User: An aspartate on a loop, just past two valines, marks this site on an AMP-binding enzyme from Corynebacterium belfantii. What does an antibody Fv need to bind there?

Target: MTQKAYTAGWFHSGDLGYKDEDGYFYIVYHLKDLIITGGENVYPAEVERVIAENDDIFGNAVVGFPDERWGETIVAVVQPRPGATITIGALRAHCERHLARYKLPRHLVVVDEILRNSAGKIDKIGLRRVVEEELTQQAGSAV

Starting Fv: VH: QVQLQQSGAELMKPGASVKISCKATGYTYTRLSMAWVKQRPGHGLEWIGEIRLGSGTTNYNEKFKGKATFTADTSSNTAYMQLSSLTSEDSAVYYCARVNRSVGALSYWGQGTTLTVSS VL: DIQMTQTTSSLSASLGDRVTISCRASQDLYMDLNWYQQKPDGTVKLLIYYTDNLQSGVPSRFSGSGSGTDYSLTISNLEQEDIATYFCQQYYRSSATFGGGTKLEIK

The two are predicted to dock like this:
């Protein structure tokens, strides 16, 4: 089996990609989606791929959300499969087998459906609104 | 402020069915999930299951399948639990509670509904 | 099934004491552990969620700690209103499980 050599780099378009040994460029991460938590870079797509390997999860999206301690915190928005139950602890246990600890979601928002815009792409703006509502509900729900 | 108001105490005969209600007020969040919990006198807490009011999706503790049936009326933010084929083992206080699904916590609890099943 | 054990079913303490209530799970909970207070009148409140997060409106004298299979609830300055039964709880996959409870009395 031939293993390809990879060189990671920044593109001026604001995307991060890599170059294989044949000289072809591949766009892997979008810099505008980058989460900076505790000074560390976290790319949602990397975390989303690991989350998607969980058989109880139908769909997911990973977003950053403002946090007083971390600057940004990692939020996993998850649509479980019918009849499945996902909690933040179970999700972190799954992710910890594949990701460094600083990349693990600190919050989970369970939704019935992952929001998409009219172009069929994940609606990150709408999801941040859902996240804000859910996290505010948790923090302010015992008045 | 969130409040959960349960229906009043019930006195029932064996073999009957009963329906307990739980109304959420002071709350506009449409993704509300409601859990039901049983507590027999001198015993701990036992989770019966939960219902998501918006979709009607239910999740039952296996021990209560066939005993408990959950329904909901989303227009009134009211959850219901029906207990069928009552026996003395069903005499208990029943709580409803709002579920925080992110951590599986029961964040707000109703006042409890006492069910007494006696011949 | 995950079994939740609170080996101390009852304990007595004096006002102002620091009290620690223990909870053990049959498997790693990955910090998915919650604590509840049930007053003698039957009123139930969430105290702590996800091991150490204080629910809004709960006095700061309550705290939670632990990891893996071993978790604790601590009351740092016991007050008369803290007379209650305390339950730990976990939720995994398809069901929630409560510990058996620890009744706290003030002598």
């Amino acid at each position: 089996m031939t293993q390809k050599a990879y060189t990671a780099g920044w593109f001026h378009s604001g995307d991060l990609g890599y170059k294989d040994e044949d000289g072809y460029f591949y766009i892997v991460y979008h810099l505008k989606d980058l989460i900076i938590t505790g000074g560390e870079n976290v790319y949602p797509a990397e975390v989303e791929r690991v989350i998607a390997e969980n058989d109880d999860i139908f769909g997911n999206a990973v977003v950053g959300f403002p946090d007083e301690r971390w600057g940004e915190t990692i939020v996993a928005v998850v649509q479980p499969r019918p009849g499945a139950t996902i909690t933040i602890g179970a999700l972190r246990a799954h992710c910890e087998r594949h990701l460094a600890r600083y990349k693990l979601p600190r919050h989970l928002v369970v939704v019935d459906e992952i929001l998409r815009n009219s172009a069929g792409k994940i609606d990150k703006i709408g999801l941040r609104r859902v996240v804000e509502e859910e996290l505010t509900q948790q923090a302010g729900s015992a008045v | 402020q969130v409040q959960l108001q349960q229906s009043g105490a019930e006195l029932m005969k064996p073999g009957a069915s009963v329906k307990i209600s739980c109304k959420a007020t002071g709350y506009t969040y449409t993704r509300l999930s409601m859990a039901w919990v049983k507590q027999r006198p001198g015993h701990g807490l036992e989770w019966i299951g939960e219902i998501r009011l918006g979709s009607g999706t239910t999740n039952y503790n296996e021990k209560f399948k066939g005993k408990a049936t959950f329904t909901a009326d989303t227009s009134s933010n009211t959850a219901y639990m029906q207990l069928s084929s009552l026996t003395s083992e069903d005499s208990a206080v029943y709580y409803c509670a709002r579920v925080n699904r992110s951590v599986g916590a029961l964040s707000y609890w109703g006042q409890g509904t006492t069910l007494t099943v006696s011949s | 099934d995950i079994q939740m054990t609170q080996t101390t079913s009852s304990l007595s303490a004096s006002l102002g004491d620091r009290v620690t209530i223990s909870c053990r799970a049959s498997q790693d909970l990955y910090m998915d552990l919650n604590w509840y207070q049930q007053k003698p009148d039957g009123t139930v409140k969430l105290l702590i969620y996800y091991t150490d997060n204080l629910q809004s409106g709960v006095p700061s004298r309550f705290s939670g700690s632990g990891s893996g299979t071993d978790y604790s609830l601590t009351i740092s300055n016991l007050e008369q209103e803290d007379i209650a039964t305390y339950f730990c709880q976990q939720y995994y996959r398809s069901s929630a499980t409560f510990g058996g409870g620890t009744k706290l009395e003030i002598k």

Expert: All structures here are models, and the binding effects are computed from them, not measured. Numbering is sequential along each chain, and residues without a heavy-chain or light-chain label are the target's.

Initially, that aspartate, D112, pairs with heavy-chain R52. Heavy-chain S102 and light-chain D32 hydrogen-bond to the stretch from T87 to A90.

User: What happens with heavy-chain N100Q and light-chain Y91H?

Expert: The predicted effect is strongly negative. The original side chains rest against Q138 and T85, respectively. The variant cannot be placed reliably, so its contacts offer no explanation.

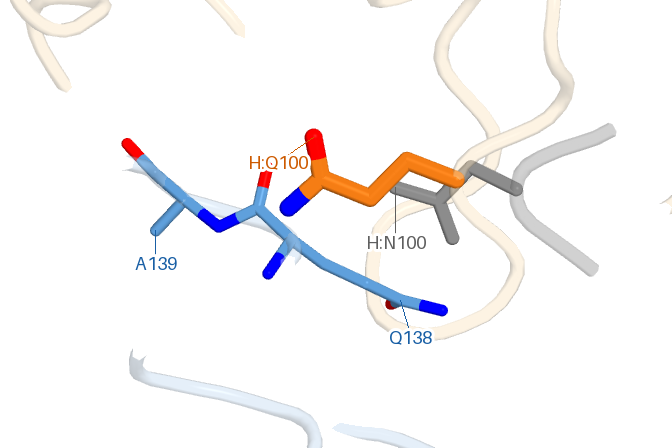
Heavy-chain N100Q near Q138 and A139, with the old side chain gray, the new one orange and target residues blue. Throughout, dashed lines are the polar contacts of just the one model drawn; a bond that most other predictions lack is treated as absent in the text.

User: And heavy-chain Y27N with heavy-chain R98Q?

Expert: This pair is expected to hurt. The tyrosine lies against Q137, which the smaller asparagine only grazes, while heavy-chain position 98 makes little contact either way. The antibody shifts and loses the heavy-chain R52 salt bridge to D112, though neither change can be blamed alone.

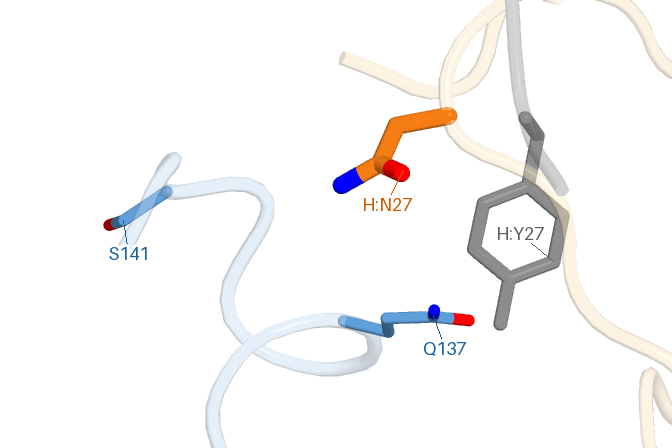
Heavy-chain Y27N near Q137 and S141, with the old binder laid onto the new pose.

User: How about heavy-chain G54R and light-chain Y92F?

Expert: The variant scores above the baseline and replaces it. In CDR-L3, phenylalanine keeps the contact with A90 and adds G89, small residues that may suit a plain ring. The CDR-H2 arginine, like the glycine, finds no steady partner, but this round cannot separate their contributions.

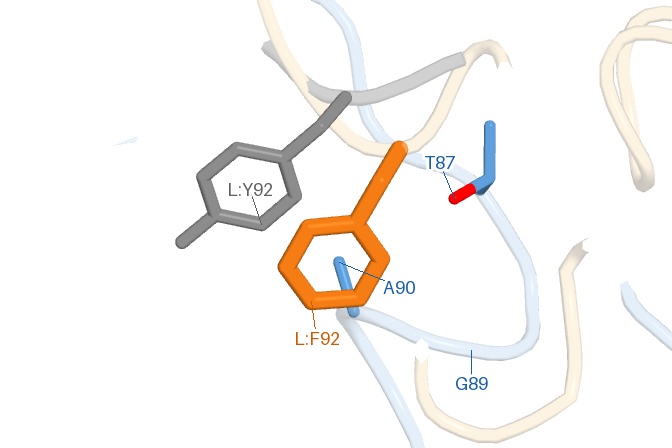
Light-chain Y92F beside T87, G89 and A90.

User: What does heavy-chain R101L do?

Expert: It is predicted to be very damaging. Both side chains sit against V110 from CDR-H3, so the contacts do not explain the drop. Losing a positive charge near D112 is one possibility.

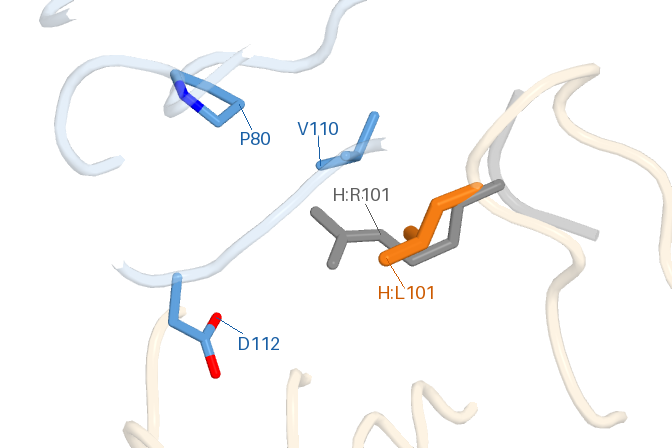
Heavy-chain R101L with P80, V110 and D112.

User: What about light-chain Y91H alone?

Expert: It is expected to help, and joins the baseline. Histidine offers a smaller, more polar ring, but it leans on T85 just as tyrosine does, leaving the reason unclear.

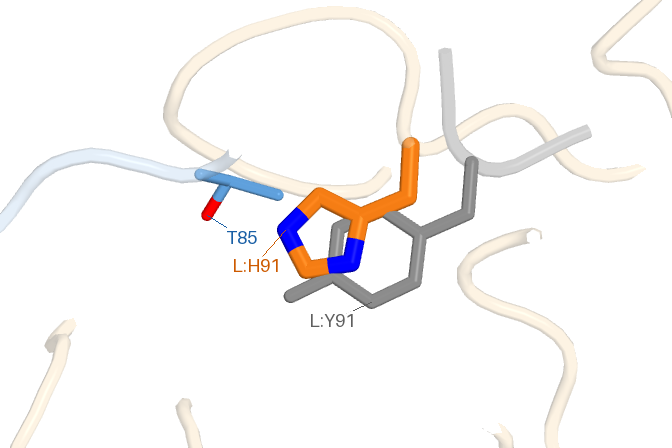
Light-chain Y91H beside T85.

User: How does heavy-chain V103D fare?

Expert: This is expected to be a much weaker binder. The CDR-H3 valine only brushes T87 and I88, and the variant has no dependable pose. A charge beside the nonpolar I88 may be costly to shield from water.

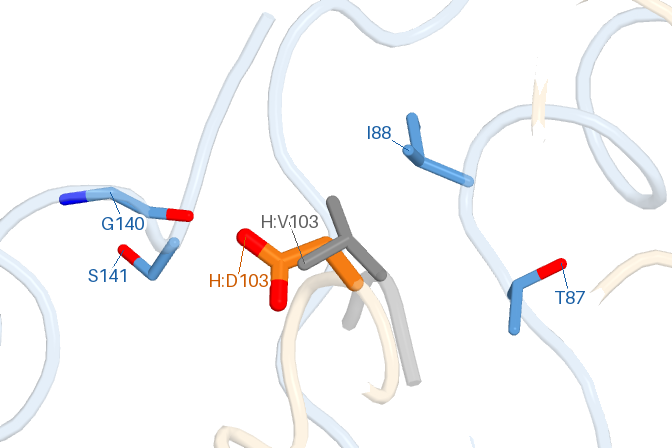
Heavy-chain V103D laid onto the earlier pose, near T87, I88, G140 and S141.

User: And heavy-chain S55G with light-chain Y49N?

Expert: Together they score far below the baseline. The serine contacts D112 and the framework tyrosine contacts G140, whereas neither smaller replacement holds a partner. The antibody moves, and heavy-chain R52 again loses D112. Either change could be responsible.

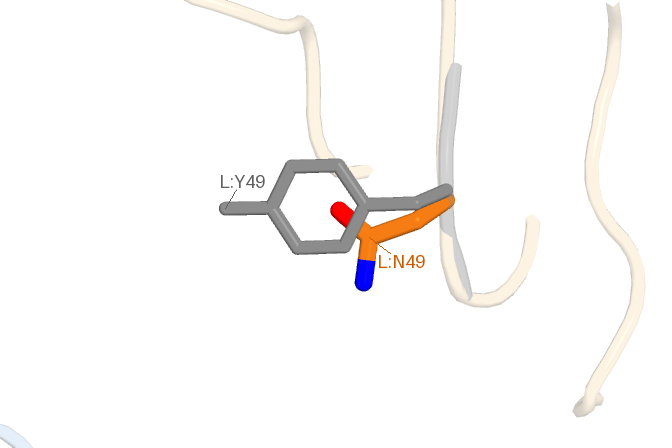
Light-chain Y49N, with the old binder laid onto the new pose.

User: What if the change is heavy-chain S55D?

Expert: The predicted effect is sharply negative. The serine's contact with D112 disappears and the pose shifts, although heavy-chain R54 gains a salt bridge to D112. Repulsion between the aspartates may contribute, but the glycine variant also loses this contact, suggesting that serine's own fit matters.

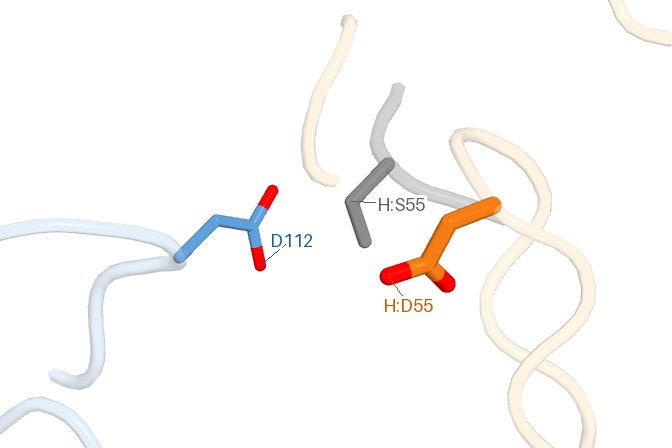
Heavy-chain S55D near D112.

User: What comes of heavy-chain T58V and heavy-chain R98Y?

Expert: They are predicted to be damaging. In the baseline, the threonine skims G83 and the arginine rests on Q138, and neither replacement keeps a steady contact. Those losses may account for the result, in unknown proportions.

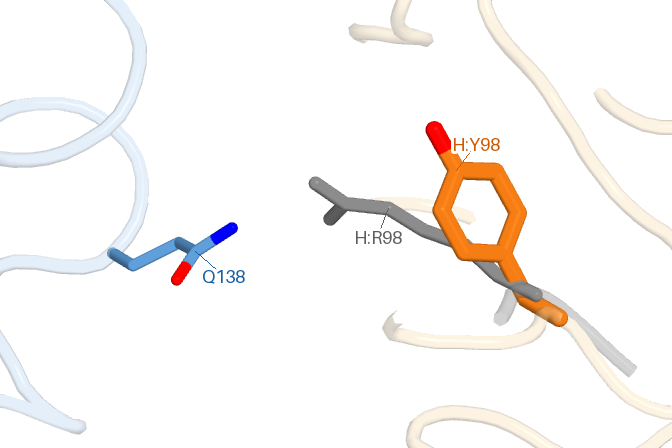
Heavy-chain R98Y near Q138.

User: How about heavy-chain N100Q with light-chain L29I?

Expert: This pair is predicted to be advantageous, and both changes carry forward. The asparagine grazes Q138, G140 and S141, the glutamine only Q138, and light-chain position 29 has no steady target contact before or after. These contacts do not explain the gain. The baseline now includes both changes from the first round, so their effect appears to depend on the surrounding sequence.

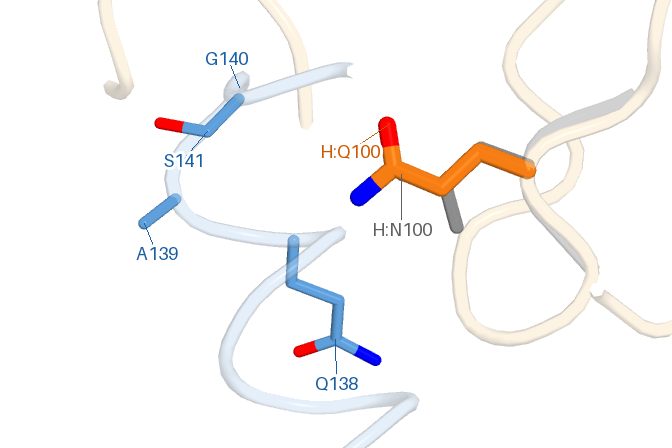
Heavy-chain N100Q near Q138, A139, G140 and S141.

User: What does heavy-chain R101L do on this baseline?

Expert: It is expected to hurt badly. The arginine now lies against V110, hydrogen-bonds to its backbone and forms a salt bridge with D112. A leucine side chain can make neither polar interaction, which may be why the variant has no reliable placement.

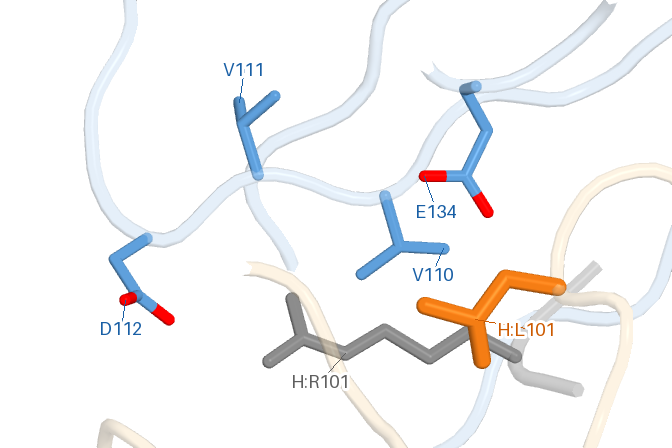
Heavy-chain R101L with V110, V111, D112 and E134.

User: And heavy-chain R101L together with light-chain Y30S?

Expert: That combination scores far below the baseline. Leucine keeps only the nonpolar contact with V110. In CDR-L1, tyrosine spans G89, A93 and E96 along a helix and hydrogen-bonds to E96, while serine scarcely reaches the first two. Since the leucine is predicted to be very damaging alone, the serine's cost is unknown.

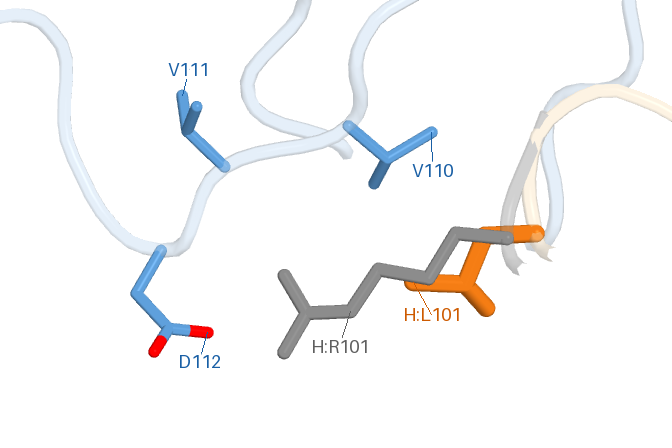
Heavy-chain R101L with V110, V111 and D112.

User: What about heavy-chain R52G and light-chain Y50N?

Expert: A far weaker binder is expected. Glycine gives up the salt bridge to D112, and asparagine only brushes I88 and R106, where tyrosine sits against I88. The antibody shifts, and heavy-chain R31 loses its salt bridges to E133 and E134. Lost charge pairing and lost packing could both contribute.

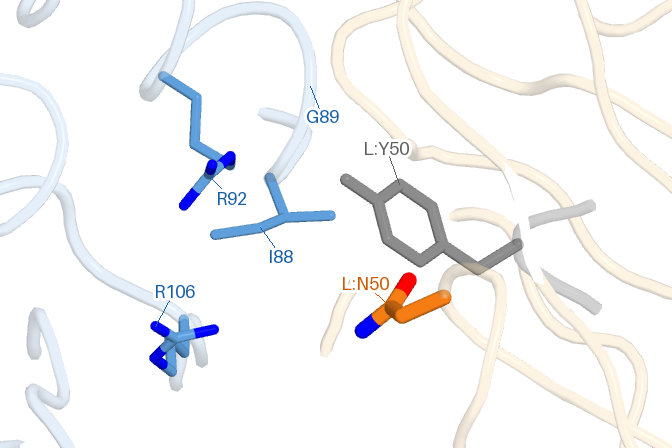
Light-chain Y50N near I88, G89, R92 and R106.

User: How do heavy-chain Y29D and heavy-chain E50D fare?

Expert: Their predicted effect is strongly negative. The tyrosine makes only glancing contact with Q137, the glutamate hydrogen-bonds to T85, and the variant has no trustworthy pose. One aspartate may be repelled near E133, or the other may be too short to reach T85.

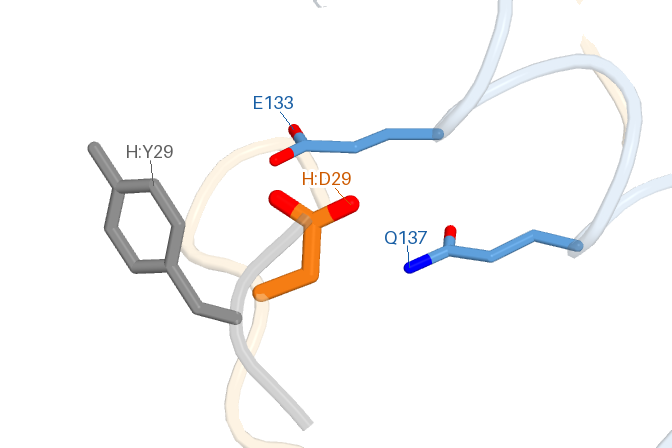
Heavy-chain Y29D near E133 and Q137.

User: Which design comes out best overall?

Expert: It carries heavy-chain G54R and N100Q with light-chain L29I, Y91H and Y92F, and is expected to be a much stronger binder than the start.

Final Fv: VH: QVQLQQSGAELMKPGASVKISCKATGYTYTRLSMAWVKQRPGHGLEWIGEIRLRSGTTNYNEKFKGKATFTADTSSNTAYMQLSSLTSEDSAVYYCARVQRSVGALSYWGQGTTLTVSS VL: DIQMTQTTSSLSASLGDRVTISCRASQDIYMDLNWYQQKPDGTVKLLIYYTDNLQSGVPSRFSGSGSGTDYSLTISNLEQEDIATYFCQQHFRSSATFGGGTKLEIK

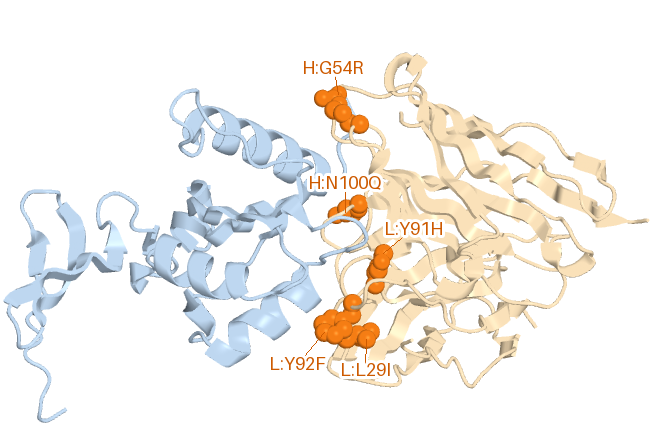
The final complex, with the target pale blue, the binder pale orange and the changed side chains as orange spheres.

User: So what does this target want from a binder?

Expert: The predictions favor positive charge facing its acidic residues. The clearest case is heavy-chain R101, which combines packing on V110 with a salt bridge to D112. Heavy-chain R52 also pairs with D112, the small, neutral heavy-chain S55 fits against it, and heavy-chain R31 meets E133 and E134.

Along the helix from I88 to E96, the favored design places aromatic rings at light-chain positions 30, 50 and 92, with hydrogen bonds from light-chain D32 and the backbone of heavy-chain S102. At T85, the predictions prefer histidine to tyrosine at light-chain position 91, alongside hydrogen bonds from heavy-chain E50 and N59.

They disfavor leucine at heavy-chain position 101 and aspartate at heavy-chain positions 55 and 103. Replacing interface tyrosines with small polar residues also looks unfavorable, though that evidence comes only from paired changes.